# Minibinder mutations against a gene transfer agent protein

The target was a gene transfer agent protein from Hyphomicrobiales, or possibly a single domain of it. Its binding site was a largely hydrophobic helical surface, bordered by a short strand and loops.

Target sequence: MTGTTHRQFFGDEERDFALPNAQAFELERVTGSGFGALARRILSDDYSLADLHQTIRLALIGGGTDPQEAAALLSAYVYPRPVNEARLLTLSIVGAAYFGTDAEGEKEAQ

Starting binder, 84 residues: MSLEAREEIKRRARRAMRRSYFFSAASGIIAAAALMAVDPETPEELAEELVDFAEEFVEWLEENPNPSEEDIQRYYRRWLEIVA

This is the structural model for those sequences.
Amino acid sequence: MTGTTHRQFFGDEERDFALPNAQAFELERVTGSGFGALARRILSDDYSLADLHQTIRLALIGGGTDPQEAAALLSAYVYPRPVNEARLLTLSIVGAAYFGTDAEGEKEAQ
Amino acid sequence: MSLEAREEIKRRARRAMRRSYFFSAASGIIAAAALMAVDPETPEELAEELVDFAEEFVEWLEENPNPSEEDIQRYYRRWLEIVA
């Protein structure tokens, strides 16, 4: 149970990025690999641009951004920018999905 | 191989990531180190170095909560040197 949302300024405002199950499964489908293999590619310079762009797009959607707006945001703020910016953002997203984002962990006192 | 050392590295990586969430601008670099450190294919010495780096960076961020772009790039280059 726990939050897995990464929040940061992106484009023109603070935005939420998250990969709940629906978006995580779709990410595996469109990139053709399991979540762990995708993470390794991003860490090892074996990533494709699609790996980065699909992660950001689906995480915007999973964080609550409308799908058409998510695509427009990529066109405006990802495609024209240095690839390394997209890489670092995808690492934040994947890290949040992998480790969780609660500052102290949600209490297990229940 | 030491399973206990590997599990301790995982605990340290998880803690560093949780501490980093307040510093979203820097979290990608900490995530890169933490994700690689917990990967079972990463040699133990490298995993230890990566988690040491993640802990150092998050501790520095707690003392320097508004890092400059130059500070972020300096830590990113250190990560690149560790993994090269």

Target residues L43, L88, L91, V94, G95, Y98 and F99 lined the site, alongside the polar R40, N84, R87 and S92. The binder laid its second helix across this surface, supported by helices 1 and 4. Each candidate was made from the incumbent, the best design at that point, and compared with it. All structures and binding outcomes here were computed, and none was measured.

## 1. A13L

The A13L mutation decreased the binder's predicted affinity for the target. In helix 1, A13 rested against target F99, and leucine did the same. The larger side chain found no new partner, which suggests that alanine already filled the useful space.

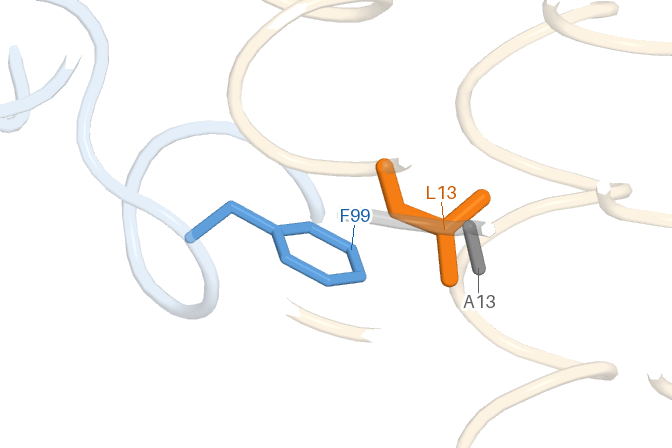
A13L beside target F99, with the old side chain in gray, the new one in orange and target residues in blue. Dashes in these pictures mark polar contacts in a single prediction; the text follows the consensus of the predictions, so the two can differ.

## 2. G28L

With G28L, binding was expected to fall far below the incumbent's. G28, in helix 2, had hydrogen-bonded through its backbone to target S92, whereas the leucine candidate could not be placed reliably. Glycine probably allowed an approach too close to accommodate leucine.

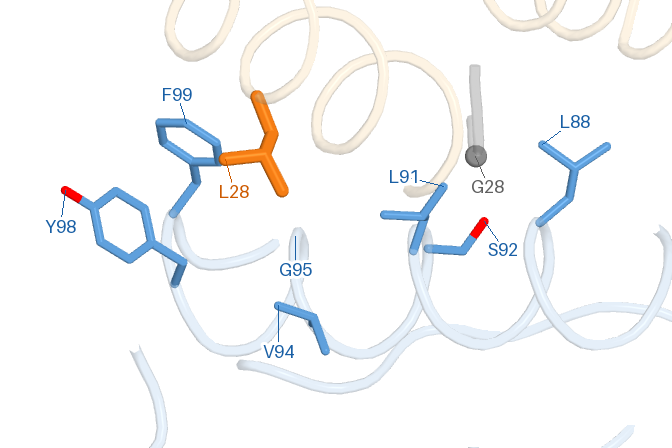
G28L laid onto the earlier design's pose, with target residues including L88, L91, S92 and G95.

## 3. A32R

Carrying A32R, the binder was predicted to bind much less strongly. A32 in helix 2 had sat against target L91, but arginine gave no dependable model of the complex. A long, charged side chain likely fitted poorly against that leucine.

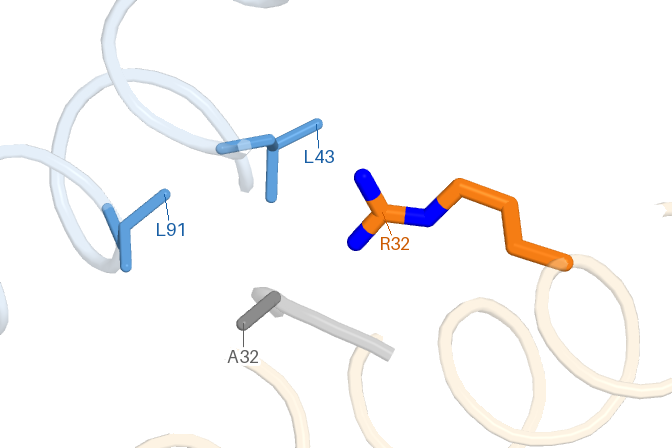
A32R laid onto the earlier design's pose, with target L43 and L91.

## 4. L35Y

The L35Y mutation sharply lowered computed affinity. From helix 2, L35 contacted target L43, V94, G95, Y98 and F99. Tyrosine reached target A39 but lost G95 and F99, suggesting that its bulkier ring could not sit as leucine did. A new salt bridge between binder R18 and target D102 did not offset the loss.

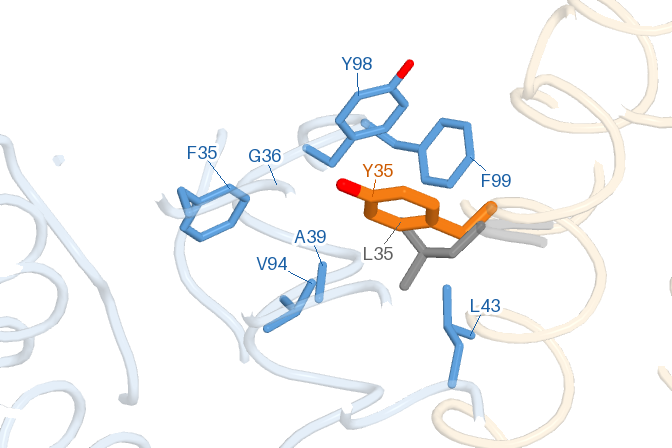
L35Y among target residues including A39, L43, V94, Y98 and F99.

## 5. M36I

With M36I, binding was expected to stay about level, and the incumbent was retained. Both side chains met target L43 from helix 2. Elsewhere, binder Q73 gained a hydrogen bond to target N84, binder E69 approached the like-charged target E85, and binder L35 lost target V94 and G95. These shifts may have offset one another.

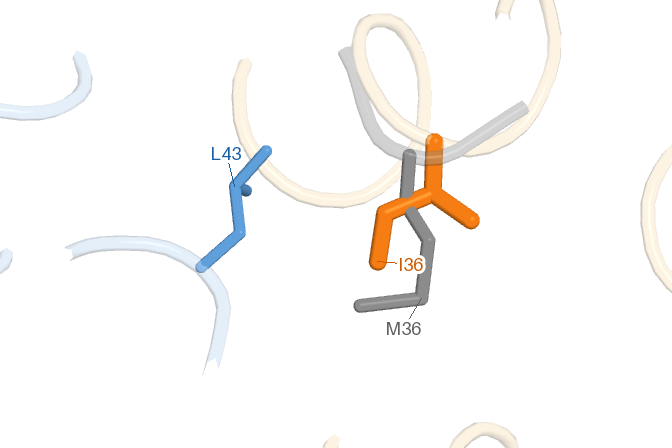
M36I beside target L43.

## 6. A31H

The A31H candidate was predicted to bind far more weakly. A31 in helix 2 had lain against target L91, and with histidine the binding arrangement became uncertain. As at neighbouring position 32, there seemed to be little room for a large polar side chain.

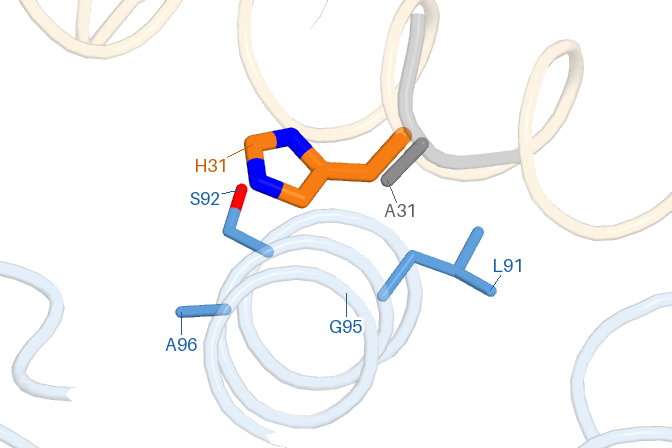
A31H with target L91, S92, G95 and A96.

## 7. S27H

The S27H mutation reduced modelled affinity. S27 in helix 2 hydrogen-bonded to target S92, whereas histidine only leaned against it. Binder I29 gained contact with target L88, but this apparently did not replace what the short hydroxyl side chain had provided.

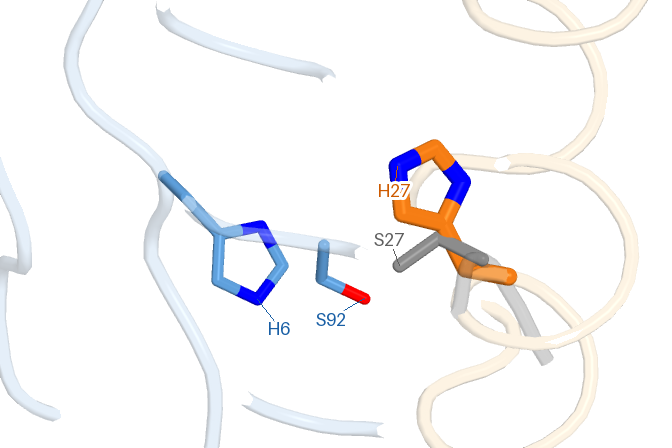
S27H with target H6 and S92.

## 8. F22R

With F22R, binding was expected to increase, and this candidate became the incumbent. Neither residue at this binder loop position made a lasting contact with the target, so the contacts did not explain the gain. Long-range attraction to the target's acidic tail was one possibility.

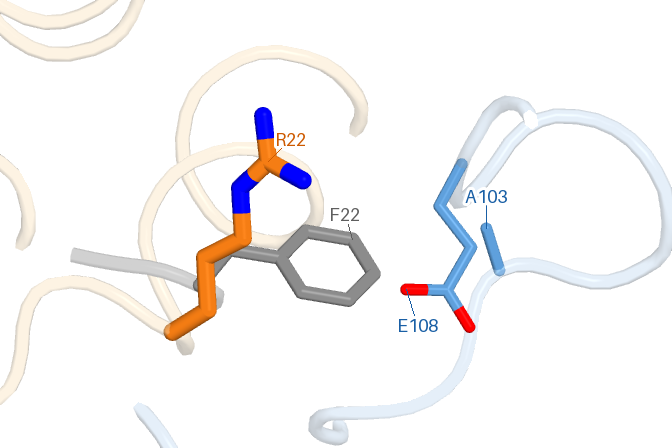
F22R with target A103 and E108.

## 9. G28V

Carrying G28V, the binder was predicted to bind much less strongly. Where glycine had brought the backbone within hydrogen-bonding distance of target S92, valine yielded no trustworthy complex. Valine is smaller than leucine, so the result strengthened the inference that space here was very tight.

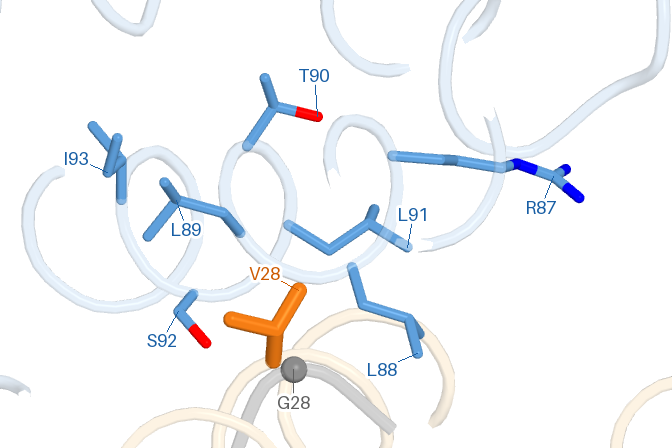
G28V laid onto the earlier design's pose, with target residues R87 through I93.

## 10. S24P

The S24P mutation raised predicted affinity and was carried forward with F22R. Near the start of helix 2, serine had only grazed target H6, R7, Q8 and S92, while proline settled against Q8. Proline is often tolerated in a helix's first turn, and its rigid ring may have steadied this edge of the interface.

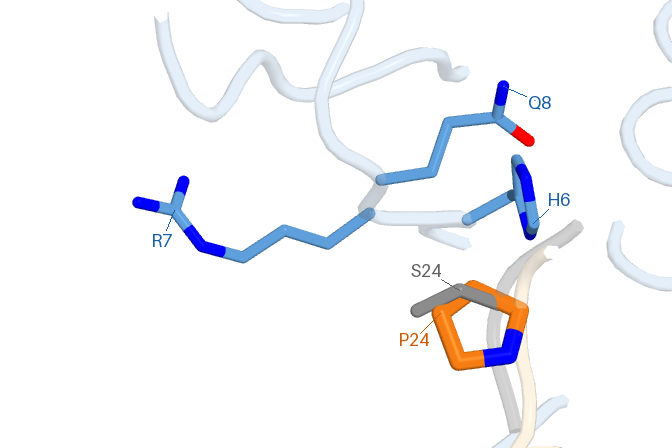
S24P with target H6, R7 and Q8.

## 11. P40I

With P40I, expected binding stayed about the same, so the mutation was not kept. Both residues at this binder loop position merely brushed target R40. Binder Y76 lost its packing against target N84 and L88 and its hydrogen bond to R87, at no evident cost.

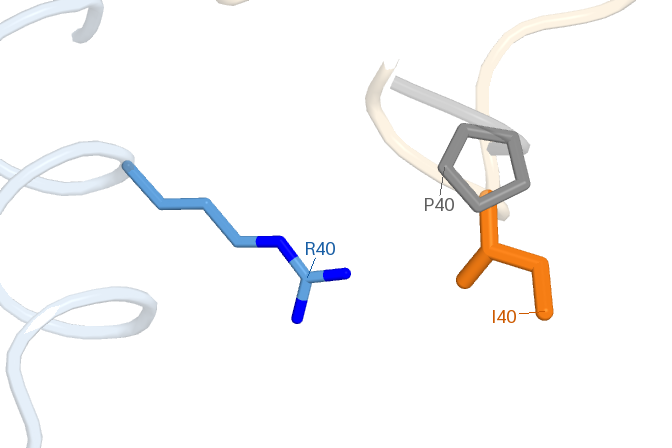
P40I beside target R40.

## 12. I29M

The I29M candidate was predicted to bind less strongly. Isoleucine and methionine both made only glancing contact with target L88 from helix 2. However, binder Y76 lost target L88 and binder W79 lost target R87, so methionine may have acted indirectly by shifting helix 4.

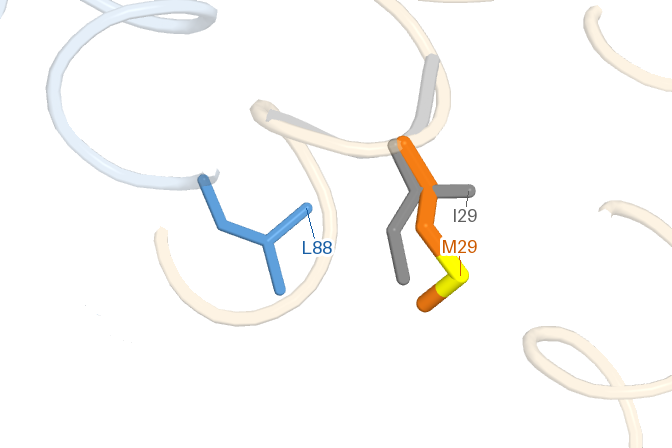
I29M beside target L88.

## 13. S27E

The S27E mutation decreased computed affinity. Glutamate hydrogen-bonded to target H6 and still touched target S92, but the hydrogen bond to S92 disappeared, and binder P24 lost target Q8. Together with S27H, this suggested that serine's particular bond to S92 mattered more than polarity alone.

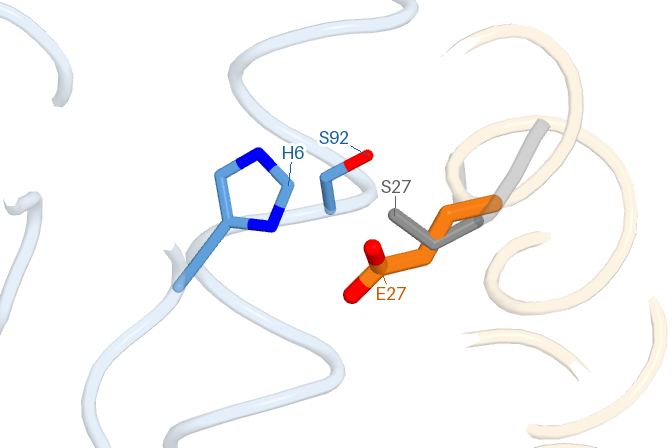
S27E with target H6 and S92.

## 14. M17F

With M17F, binding was expected to rise, and the mutation joined F22R and S24P in the incumbent. From helix 1, methionine had covered target G95 and F99. Phenylalanine kept both and added A96. Small glycine and alanine residues leave a shallow patch on a helix, which plausibly suited a flat aromatic ring.

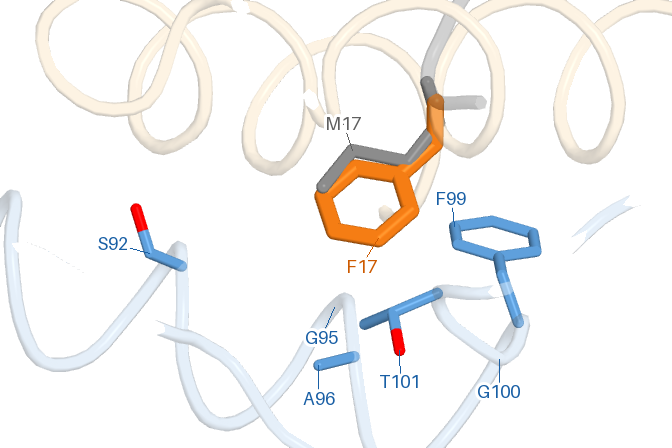
M17F with target residues including G95, A96 and F99.

## 15. F17L

Carrying F17L, the binder was predicted to bind far less strongly. Leucine retained target G95 and F99 but lost A96, probably covering the patch less well. Binder Y21 gained contacts with target H6 and S92, including a hydrogen bond to the S92 backbone, while binder Y76 lost packing against target N84 and L88.

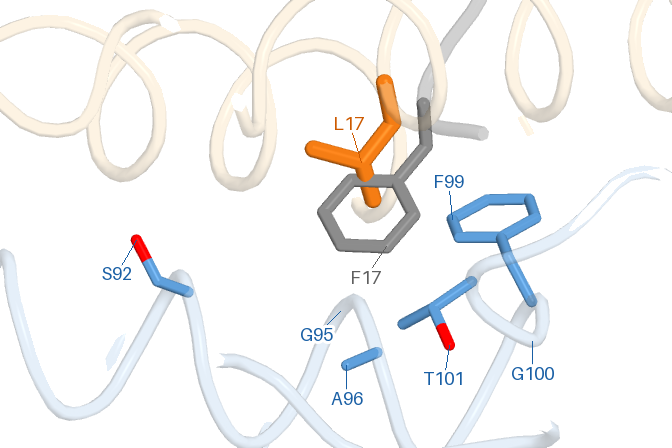
F17L with target residues including S92, G95, A96 and F99.

## 16. R14M

The R14M mutation left modelled affinity essentially unchanged, and the incumbent stayed. In helix 1, R14 lay against target F99 and hydrogen-bonded to its backbone. Methionine preserved only the packing, while binder R18 gained a backbone hydrogen bond with target D102. Either the arginine's bond contributed little or such adjustments compensated.

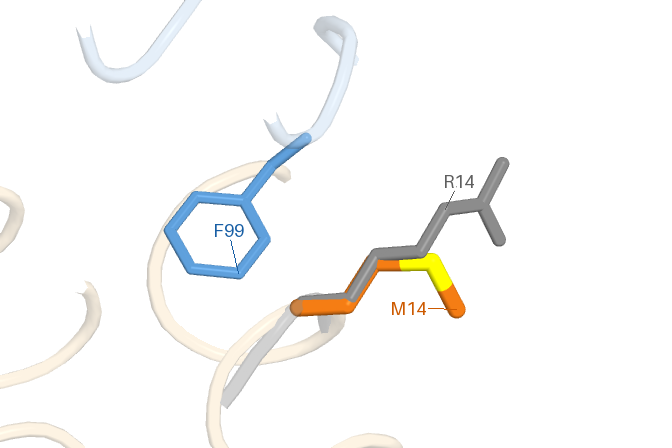
R14M beside target F99.

## 17. M36Q

With M36Q, binding was expected to remain about level with the incumbent, which was kept. Glutamine only skimmed target L43, where methionine had made firmer contact. Taken with M36I, this implied that little depended on the packing at binder position 36.

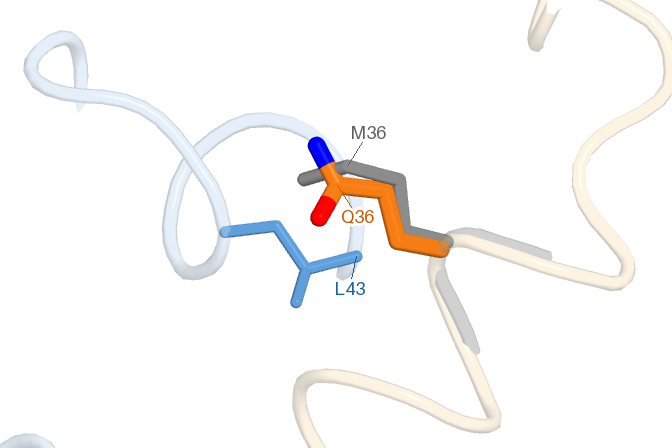
M36Q beside target L43.

## 18. W79E

The W79E candidate was predicted to bind more weakly. W79 in helix 4 lightly touched target L43 and R87, while glutamate had no consistent partner. Binder Y76 also lost target N84, and binder Y21 lost target T101. The tryptophan may have helped more by supporting the binder's shape than by direct contact.

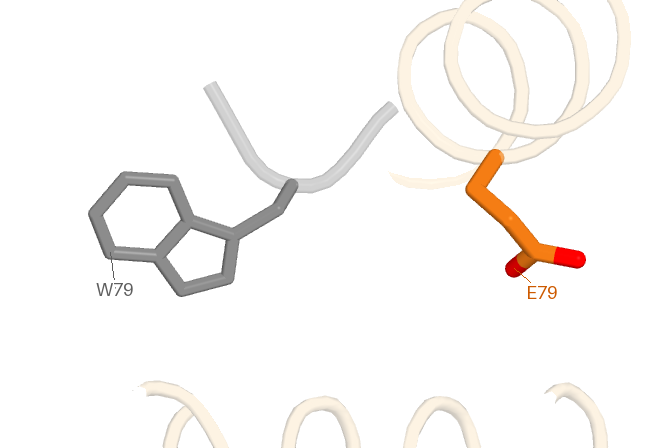
W79E with the old binder laid onto the new pose and no target residue close enough to be drawn.

## 19. F17N

The F17N mutation lowered predicted affinity. Asparagine kept target F99 and hydrogen-bonded to the backbone of G95, but gave up the ring's packing against G95 and A96. Binder Y21 and Y76 changed contacts much as in F17L. The bond to G95 may explain why asparagine cost less than leucine, an order that hydrophobicity alone could not account for.

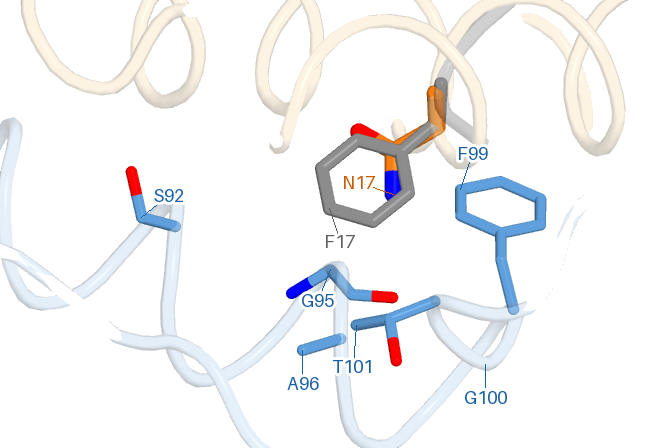
F17N with target residues including S92, G95, A96 and F99.

## The final design

The best design overall was candidate 14, F22R+S24P+M17F. It was predicted to bind far more strongly than the starting binder, and its interface was modelled with confidence.

Final sequence: MSLEAREEIKRRARRAFRRSYRFPAASGIIAAAALMAVDPETPEELAEELVDFAEEFVEWLEENPNPSEEDIQRYYRRWLEIVA

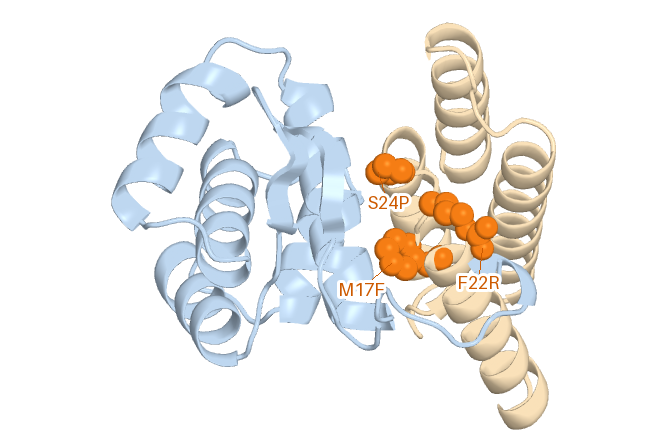
The whole final complex, with the target in pale blue, the binder in pale orange and the side chains of F22R+S24P+M17F as orange spheres.

## What this target wants from a binder

The predictions favored a helix 2 that lay close against target L91 and S92, with glycine at binder position 28, alanines at 31 and 32, and a hydrogen-bonding serine at 27. The larger residues tried at 28, 31 and 32 were heavily penalized, and both replacements at 27 also fared worse.

Around target F99, they favored matching shapes: leucine over tyrosine at binder position 35, alanine over leucine at 13, and phenylalanine at 17 to span target G95, A96 and F99. Binder A34 and V38 completed this cluster, and binder D39 formed a salt bridge with target R40, though these three were never varied.

At the edges, the predictions favored proline at binder position 24 and, for unclear reasons, arginine at 22. Positions 14, 36 and 40 tolerated the mutations tried. Binder I29 and W79 were better retained despite their slight target contacts, possibly because they supported helix 4.